Student: A tryptophan on one of the target's strands stands out at this site. The target is a RusA family crossover junction endodeoxyribonuclease from Betaproteobacteria, and the binder is a helical minibinder.

Target sequence: MEVCWFTVPGDPVAKGRPRATTIGGKARMYTPAKTERYESRVAVFAQQAMAGRTPADEALEVSIVATMAVPASWSRKKRERALAGELSPLSRPDADNIAKAITDGSNGIVWVDDSRIVSLSVMKLYGETPGVSVRVKTLRYSGGGGE

Starting binder: SEADERNANRLVSILAFFRAEALKSGRMKLLSEEERLAIQREMSQAIKEIVETAPDPAATLAAALSFLEKQKRHFRRKGIPELEQIAEEAIADL

Structure prediction before any mutation:
Amino acid sequence: MEVCWFTVPGDPVAKGRPRATTIGGKARMYTPAKTERYESRVAVFAQQAMAGRTPADEALEVSIVATMAVPASWSRKKRERALAGELSPLSRPDADNIAKAITDGSNGIVWVDDSRIVSLSVMKLYGETPGVSVRVKTLRYSGGGGE
Amino acid sequence: SEADERNANRLVSILAFFRAEALKSGRMKLLSEEERLAIQREMSQAIKEIVETAPDPAATLAAALSFLEKQKRHFRRKGIPELEQIAEEAIADL
Repeated sequence: MEVCWFTVPGDPVAKGRPRATTIGGKARMYTPAKTERYESRVAVFAQQAMAGRTPADEALEVSIVATMAVPASWSRKKRERALAGELSPLSRPDADNIAKAITDGSNGIVWVDDSRIVSLSVMKLYGETPGVSVRVKTLRYSGGGGE
Repeated sequence: SEADERNANRLVSILAFFRAEALKSGRMKLLSEEERLAIQREMSQAIKEIVETAPDPAATLAAALSFLEKQKRHFRRKGIPELEQIAEEAIADL
């Protein structure tokens, strides 16, 4: 069963690692501002896709396609190869970190908790219009409850 | 409207996924006819489900067709005939 489809437009952004800092002599963790802004954008598009529905509370398959811009410095021929799938994006951001930014931004909006994600896939590829596209569906053979 | 923007965003996602599926089988010009038709059928079915569940199905269908025509022209302009053909066949199926 399809839960939703959505795209977060723009260059994919990876989840930045939490940074440690010292405040009042104690170590504290914080998320970089760029990551927080991207996760807020993810939440906006996720919320629009849910269209007022409550977050899913079932076992889910989440699929992510990160479309990377072809570097402007590449020749026309190299660009054509990239767009045809003959070249894959090997630069940052890393696929797993893109997935983390998407799932953190979607948490509590598309699903009640990340524990509902039974299957997660991410693919990076080149395309004309950069963005991160997300497909969420219930598993056909799921028992419905996750603990 | 917000519904139109939501549907356009959903269609972008659908297209990105079916493009990714086509690329997984290697270079797109190497897709068998069977593989290409399977991708087209899945894309058309996903779009039909969006239209059937929309608050305004006629407006949603018109938006979906407009989006697919734009994508078809884009793929033709960029010389990606397999994706152009998938978009064209999806338009005809709708």

Tutor: That is the target's Trp5, which lies against the binder's first helix. Every structure and outcome here is a computer's prediction rather than a laboratory measurement.

Student: Our changes are all in the binder, and the starting design is the current lead. With Arg19 to Met, Leu37 to Ala and Gln40 to Asn, is predicted binding stronger or weaker?

Tutor: Neither, about on par, so the lead stays. Arg19 hydrogen-bonds to the backbone of target Leu83 and Tyr126, while Met makes no lasting contact, suggesting those bonds are dispensable here. Positions 37 and 40 don't engage the target before or after.

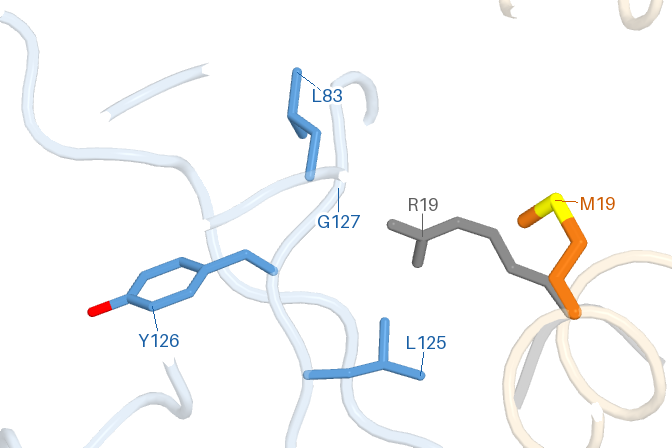
Arg19 to Met near target Leu83 and Tyr126, with the old side chain gray, the new one orange and target residues blue. Dashes in these pictures mark polar contacts in a single prediction; the discussion ignores those that don't recur across predictions.

Student: Should I expect Asn9 to His and Phe17 to Tyr to leave binding intact?

Tutor: No, expect it to be far worse, with no reliable placement of the binder. Asn9 normally hydrogen-bonds to the backbone of target Thr7, and Phe17 nestles among target Trp5, Val65, Val134 and their neighbors. That largely nonpolar patch may not accept a hydroxyl, though His could also be responsible.

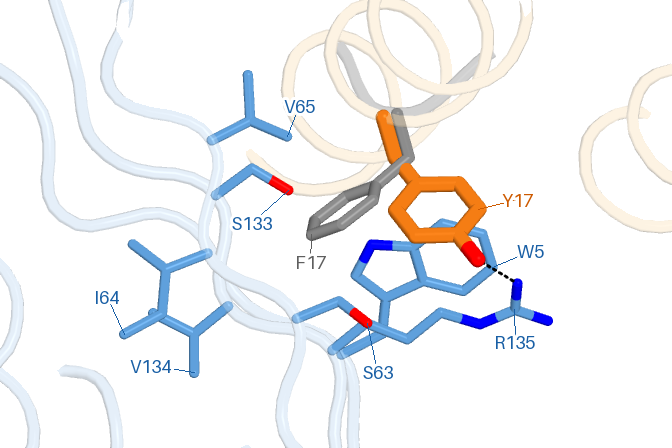
Phe17 to Tyr among target Trp5, Val65 and Val134.

Student: If built, would a design with Asn9 to Glu, Phe17 to Ala and Arg19 to Pro beat the lead?

Tutor: Probably not; it is predicted to fall far short, and its position is uncertain. Ala cannot fill Phe17's space, Glu lacks Asn9's hydrogen-bond donor, and proline tends to break helices. Any could contribute.

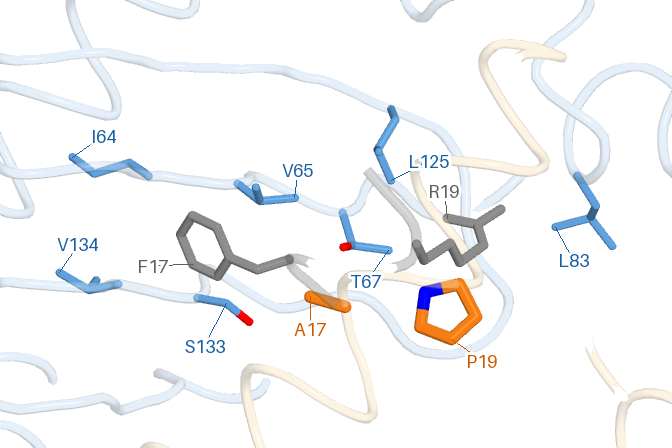
Phe17 to Ala and Arg19 to Pro, laid onto the earlier pose near target Val65 and Leu83.

Student: Tell me whether Ser13 to Tyr, Ile14 to Trp and Phe17 to Trp leave binding better or worse.

Tutor: Far worse in the prediction, without a dependable complex. All three original residues touch target Trp5, and little Ser13 hydrogen-bonds to the backbone of target Phe6 and Val134. Larger rings probably crowd this close fit.

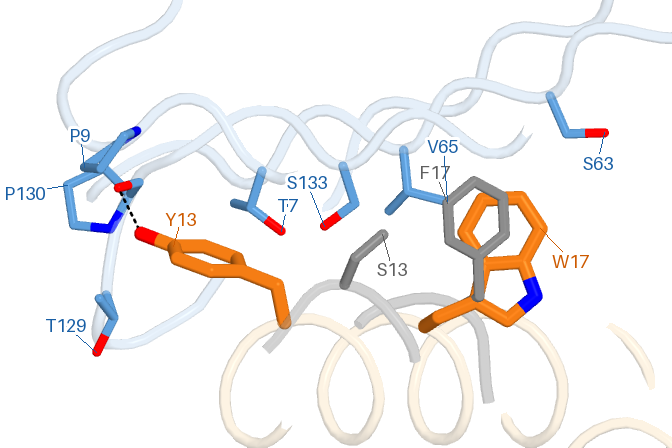
Ser13 to Tyr and Phe17 to Trp near target Thr7, Val65 and Ser133.

Student: Do Arg19 to Glu and Ala20 to Asn make a stronger or weaker binder?

Tutor: Much weaker, as modelled. Glu loses Arg19's hydrogen bonds, but so did Met, in a design that held level. Ala20 touches target Val65, while Asn also reaches Met123 and Leu125. A polar amide among those greasy side chains may be costly, as may the charge reversal.

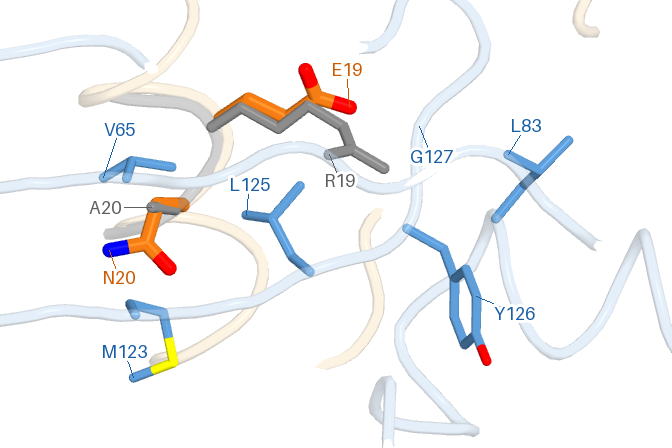
Ala20 to Asn and Arg19 to Glu near target Val65, Met123 and Leu125.

Student: Would Arg6 to Tyr, Asn9 to Gln and Arg27 to Pro preserve binding or alter it?

Tutor: Alter it, greatly for the worse by prediction, leaving no trustworthy arrangement. Arg6 originally lies against target Gln48 and Ala51, Asn9 bonds to target Thr7, and Arg27, in a loop, only grazes target Glu86. Disturbing the first helix's early contacts is one plausible cause.

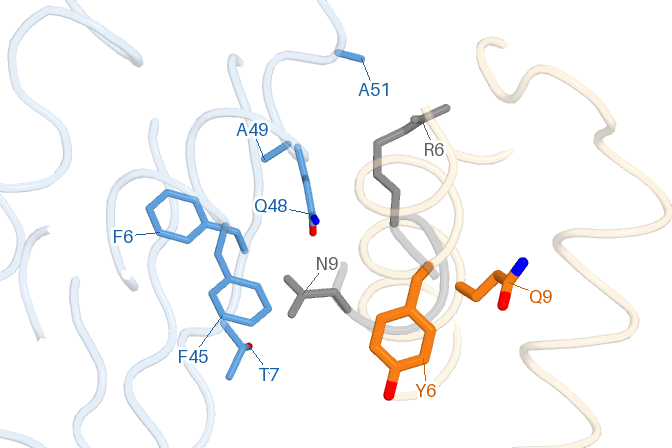
Arg6 to Tyr and Asn9 to Gln, laid onto the earlier pose near target Thr7, Gln48 and Ala51.

Student: Would Leu37 to Ala, Thr60 to Ser and Asp93 to Phe outdo the lead?

Tutor: Most likely, yes, by a large predicted margin, and this becomes the current lead. Asp93 had no stable contact, whereas Phe meets target Glu2, Trp5 and Arg135, plausibly covering the tryptophan's exposed ring. Ala37 brushes target Glu80, and position 60 stays out of contact. Binder Arg36 also gains a salt bridge to target Glu86, and binder Ser44 a hydrogen bond to target Glu128, while some first-helix contacts fade. Phe93 is the likeliest contributor, but it isn't tested alone.

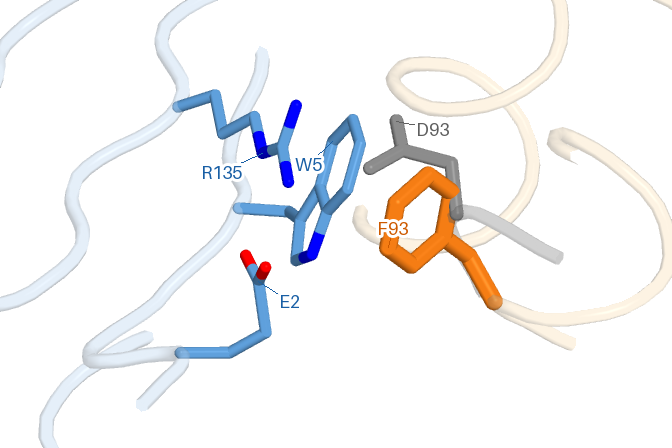
Asp93 to Phe beside target Glu2, Trp5 and Arg135, with the old binder laid onto the new pose.

Student: Is binding better or worse with Arg6 to His and Leu23 to Ser?

Tutor: It is computed to be far worse. Arg6 spans target Gln48, Ala49 and Ala51, but the shorter His keeps only Ala49. Position 23 touches lightly either way. The binder shifts, losing its links to target Glu86 and Glu128, so Arg's reach may help position it.

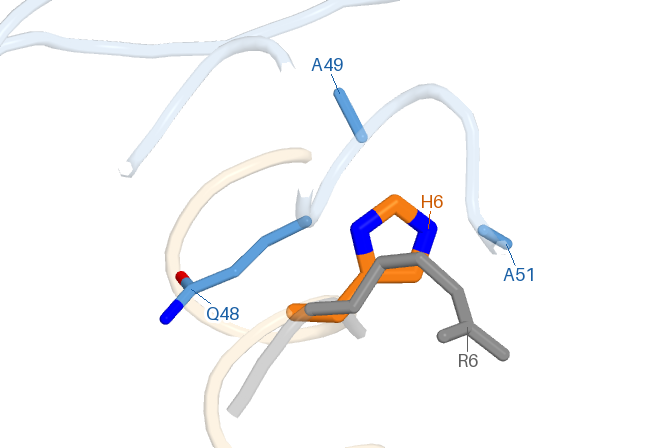
Arg6 to His beside target Gln48, Ala49 and Ala51.

Student: Stronger or weaker with Gln40 to Lys, Ile47 to His and Phe93 to Trp?

Tutor: Much weaker, the prediction says. Lys forms a salt bridge with target Glu128 but gives up Gln40's contact with target Leu83. His loses Ile47's light touch on target Thr129. Trp keeps target Trp5, yet trades Arg135 for Val3 and Cys4. Binder Arg36's salt bridge also disappears, so the rearrangement may cost more than it brings.

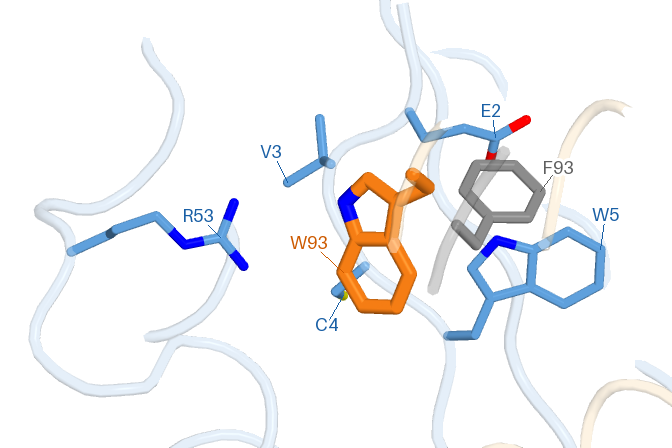
Phe93 to Trp near target Glu2, Val3, Cys4 and Trp5, with the old binder laid onto the new pose.

Student: Should I expect Ser13 to Thr and Glu33 to Arg to affect binding?

Tutor: Yes, for the better in the model, making this the current lead. Thr keeps Ser13's contacts with target Trp5 and Phe6, adds Ser133, and hydrogen-bonds to Thr7. Glu33 made no firm contact, while Arg forms a salt bridge with target Glu86 and touches Glu80, despite the like-charged Arg81 nearby. A snugger fit and a better charge match could both help.

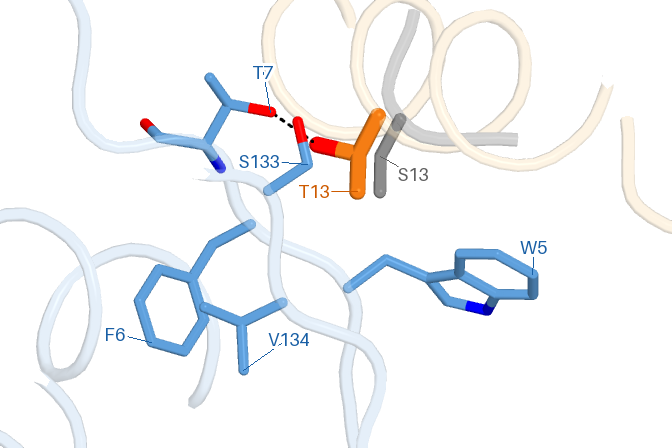
Ser13 to Thr among target Trp5, Phe6, Thr7 and Ser133.

Student: Suppose Arg10 to Leu and Leu23 to Lys were built. Would that beat the lead?

Tutor: Probably not; predicted binding drops sharply, and no convincing complex emerges. Arg10 rests against target Trp5, and Leu23 skims target Met123 and Leu125. Leu may fit the ring less well, or Lys may put charge beside a nonpolar surface.

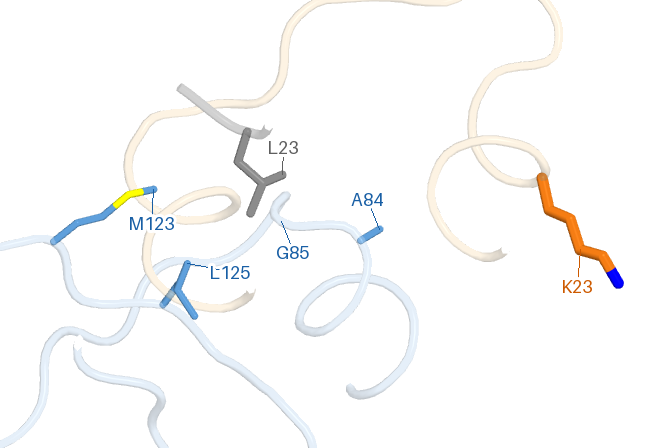
Leu23 to Lys, laid onto the earlier pose near target Met123 and Leu125.

Student: Tell me how Arg6 to Ile, Asn9 to Gln and Thr13 to Gly leave binding.

Tutor: Far worse, as computed. Ile retains only target Gln48. Gln still touches target Thr7, but hydrogen-bonds through its own backbone. Gly loses Thr13's packing against target Trp5, Phe6 and Ser133, and may loosen the helix too.

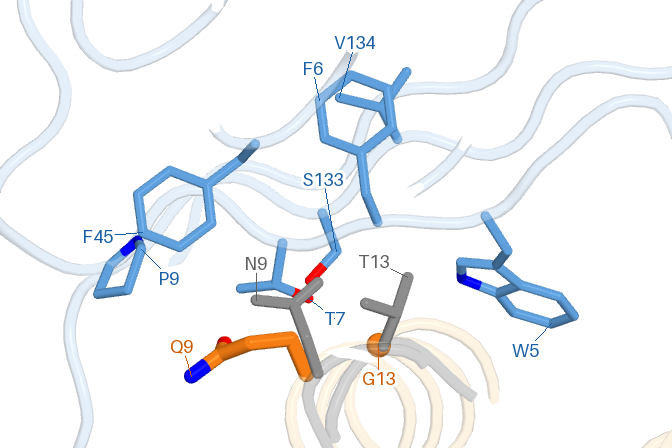
Thr13 to Gly and Asn9 to Gln near target Trp5, Phe6 and Thr7.

Student: Is a design with Ala20 to Lys, Gln40 to Phe and Val51 to Ile stronger or weaker?

Tutor: Predicted to be much weaker, with no clear binding position. In the lead, Ala20 meets target Val65, Gln40 meets target Leu83 and Gly127, and Val51 meets target Ile23 and Lys26. Each replacement is larger, so crowding is plausible. As with Asn earlier, a bigger, polar residue at 20 is suspect.

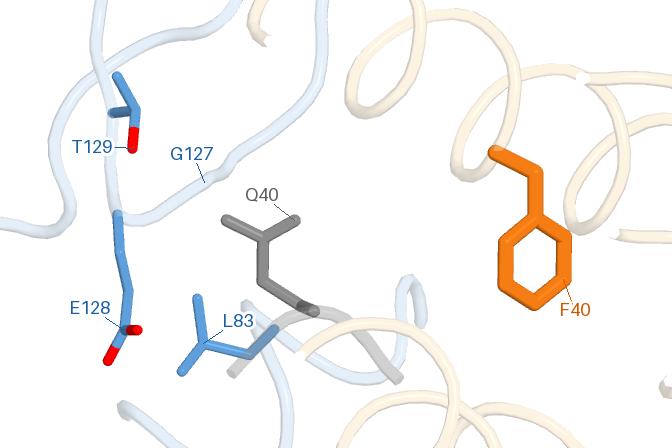
Gln40 to Phe, laid onto the earlier pose near target Leu83 and Gly127.

Student: Will Asn9 to Tyr and Arg36 to Trp leave binding intact?

Tutor: No, the model has it worsening greatly. Tyr touches target Pro9 and Phe45 but abandons Asn9's hydrogen bond to Thr7. Trp loses Arg36's salt bridge to target Glu86 and hydrogen bond to the Ala84 backbone, with no lasting replacement. These rings apparently cannot substitute for the polar links.

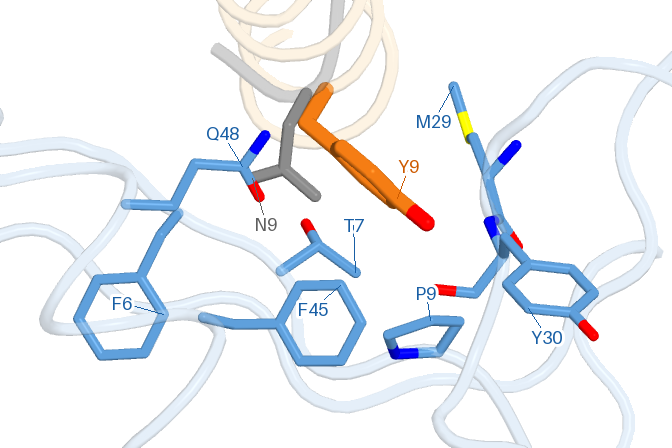
Asn9 to Tyr near target Thr7, Pro9 and Phe45.

Student: Could Val12 to Ser and Ser44 to Arg beat the lead?

Tutor: Probably not; the design is expected to fall well short. Ser loses Val12's faint contact with target Thr7. Arg replaces Ser44's hydrogen bond to target Glu128 with a salt bridge, while binder Arg33 loses touch with target Glu80 and Arg81. Perhaps the long side chain displaces the second helix, but the contacts don't settle it.

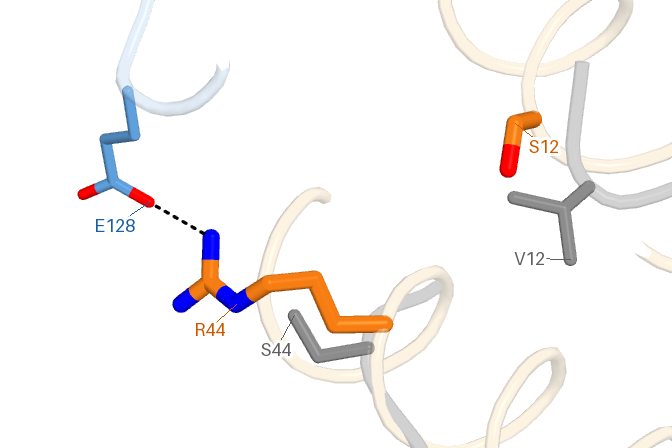
Ser44 to Arg and Val12 to Ser, with target Glu128 drawn and the old binder laid onto the new pose.

Student: Do Thr13 to Asn and Gln40 to Leu leave binding better or worse?

Tutor: Far worse, by prediction. Asn hydrogen-bonds to the backbone of target Phe6 and Val134, but loses Thr13's packing with Phe6 and Ser133. Leu touches target Ala84 instead of Leu83 and Gly127. Binder Phe17 also parts from target Trp5, suggesting a disturbed central fit.

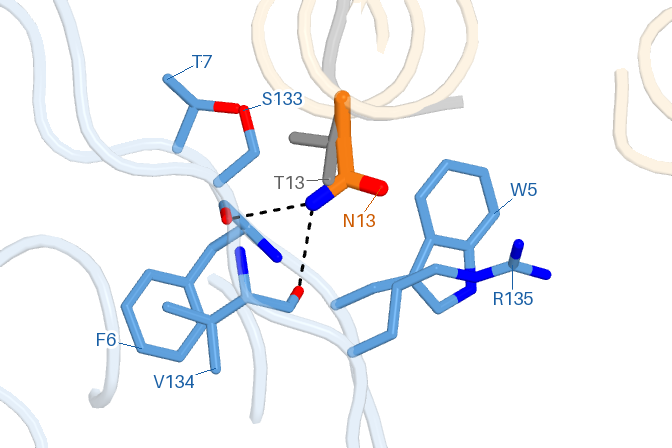
Thr13 to Asn among target Trp5, Phe6, Ser133 and Val134.

Student: Which design comes out best overall?

Tutor: The one carrying Ser13 to Thr, Glu33 to Arg, Leu37 to Ala, Thr60 to Ser and Asp93 to Phe. Its interface is confidently modelled, and it is predicted to bind far better than the start.

Final binder: SEADERNANRLVTILAFFRAEALKSGRMKLLSREERAAIQREMSQAIKEIVETAPDPAASLAAALSFLEKQKRHFRRKGIPELEQIAEEAIAFL

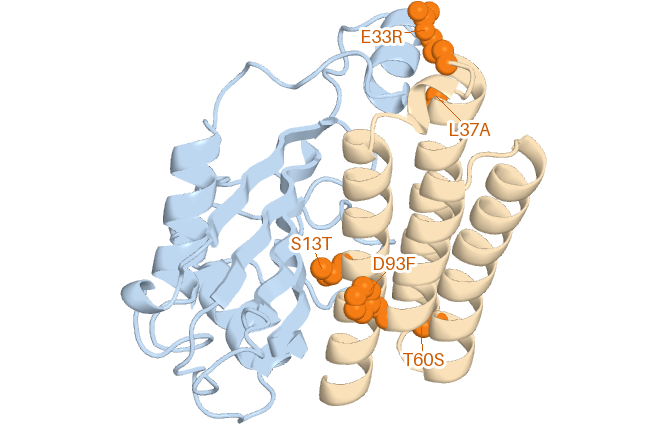
The whole final complex, with the target pale blue, the binder pale orange and side chains that differ from the start as orange spheres.

Student: So what does this target want from a binder?

Tutor: The predictions favor surrounding target Trp5 with binder Arg10, Ile14, Phe17 and Phe93, with Phe17 also filling the patch by target Val65. They favor small, hydroxyl-bearing Thr13 and hydrogen-bonding Asn9 along the target's Thr7 strand, long Arg6 against its Gln48 helix, and compact Ala20. On the binder's second helix, they favor Arg33 and Arg36 facing target Glu86, Gln40 by target Leu83, and small Ser44 by target Glu128.

They argue against extra bulk at binder positions 13, 17 and 20, glycine at 13, and trading polar links for rings at 9 and 36. New salt bridges to target Glu128 don't rescue a design. Because the changes come in groups, each single-position preference remains an inference.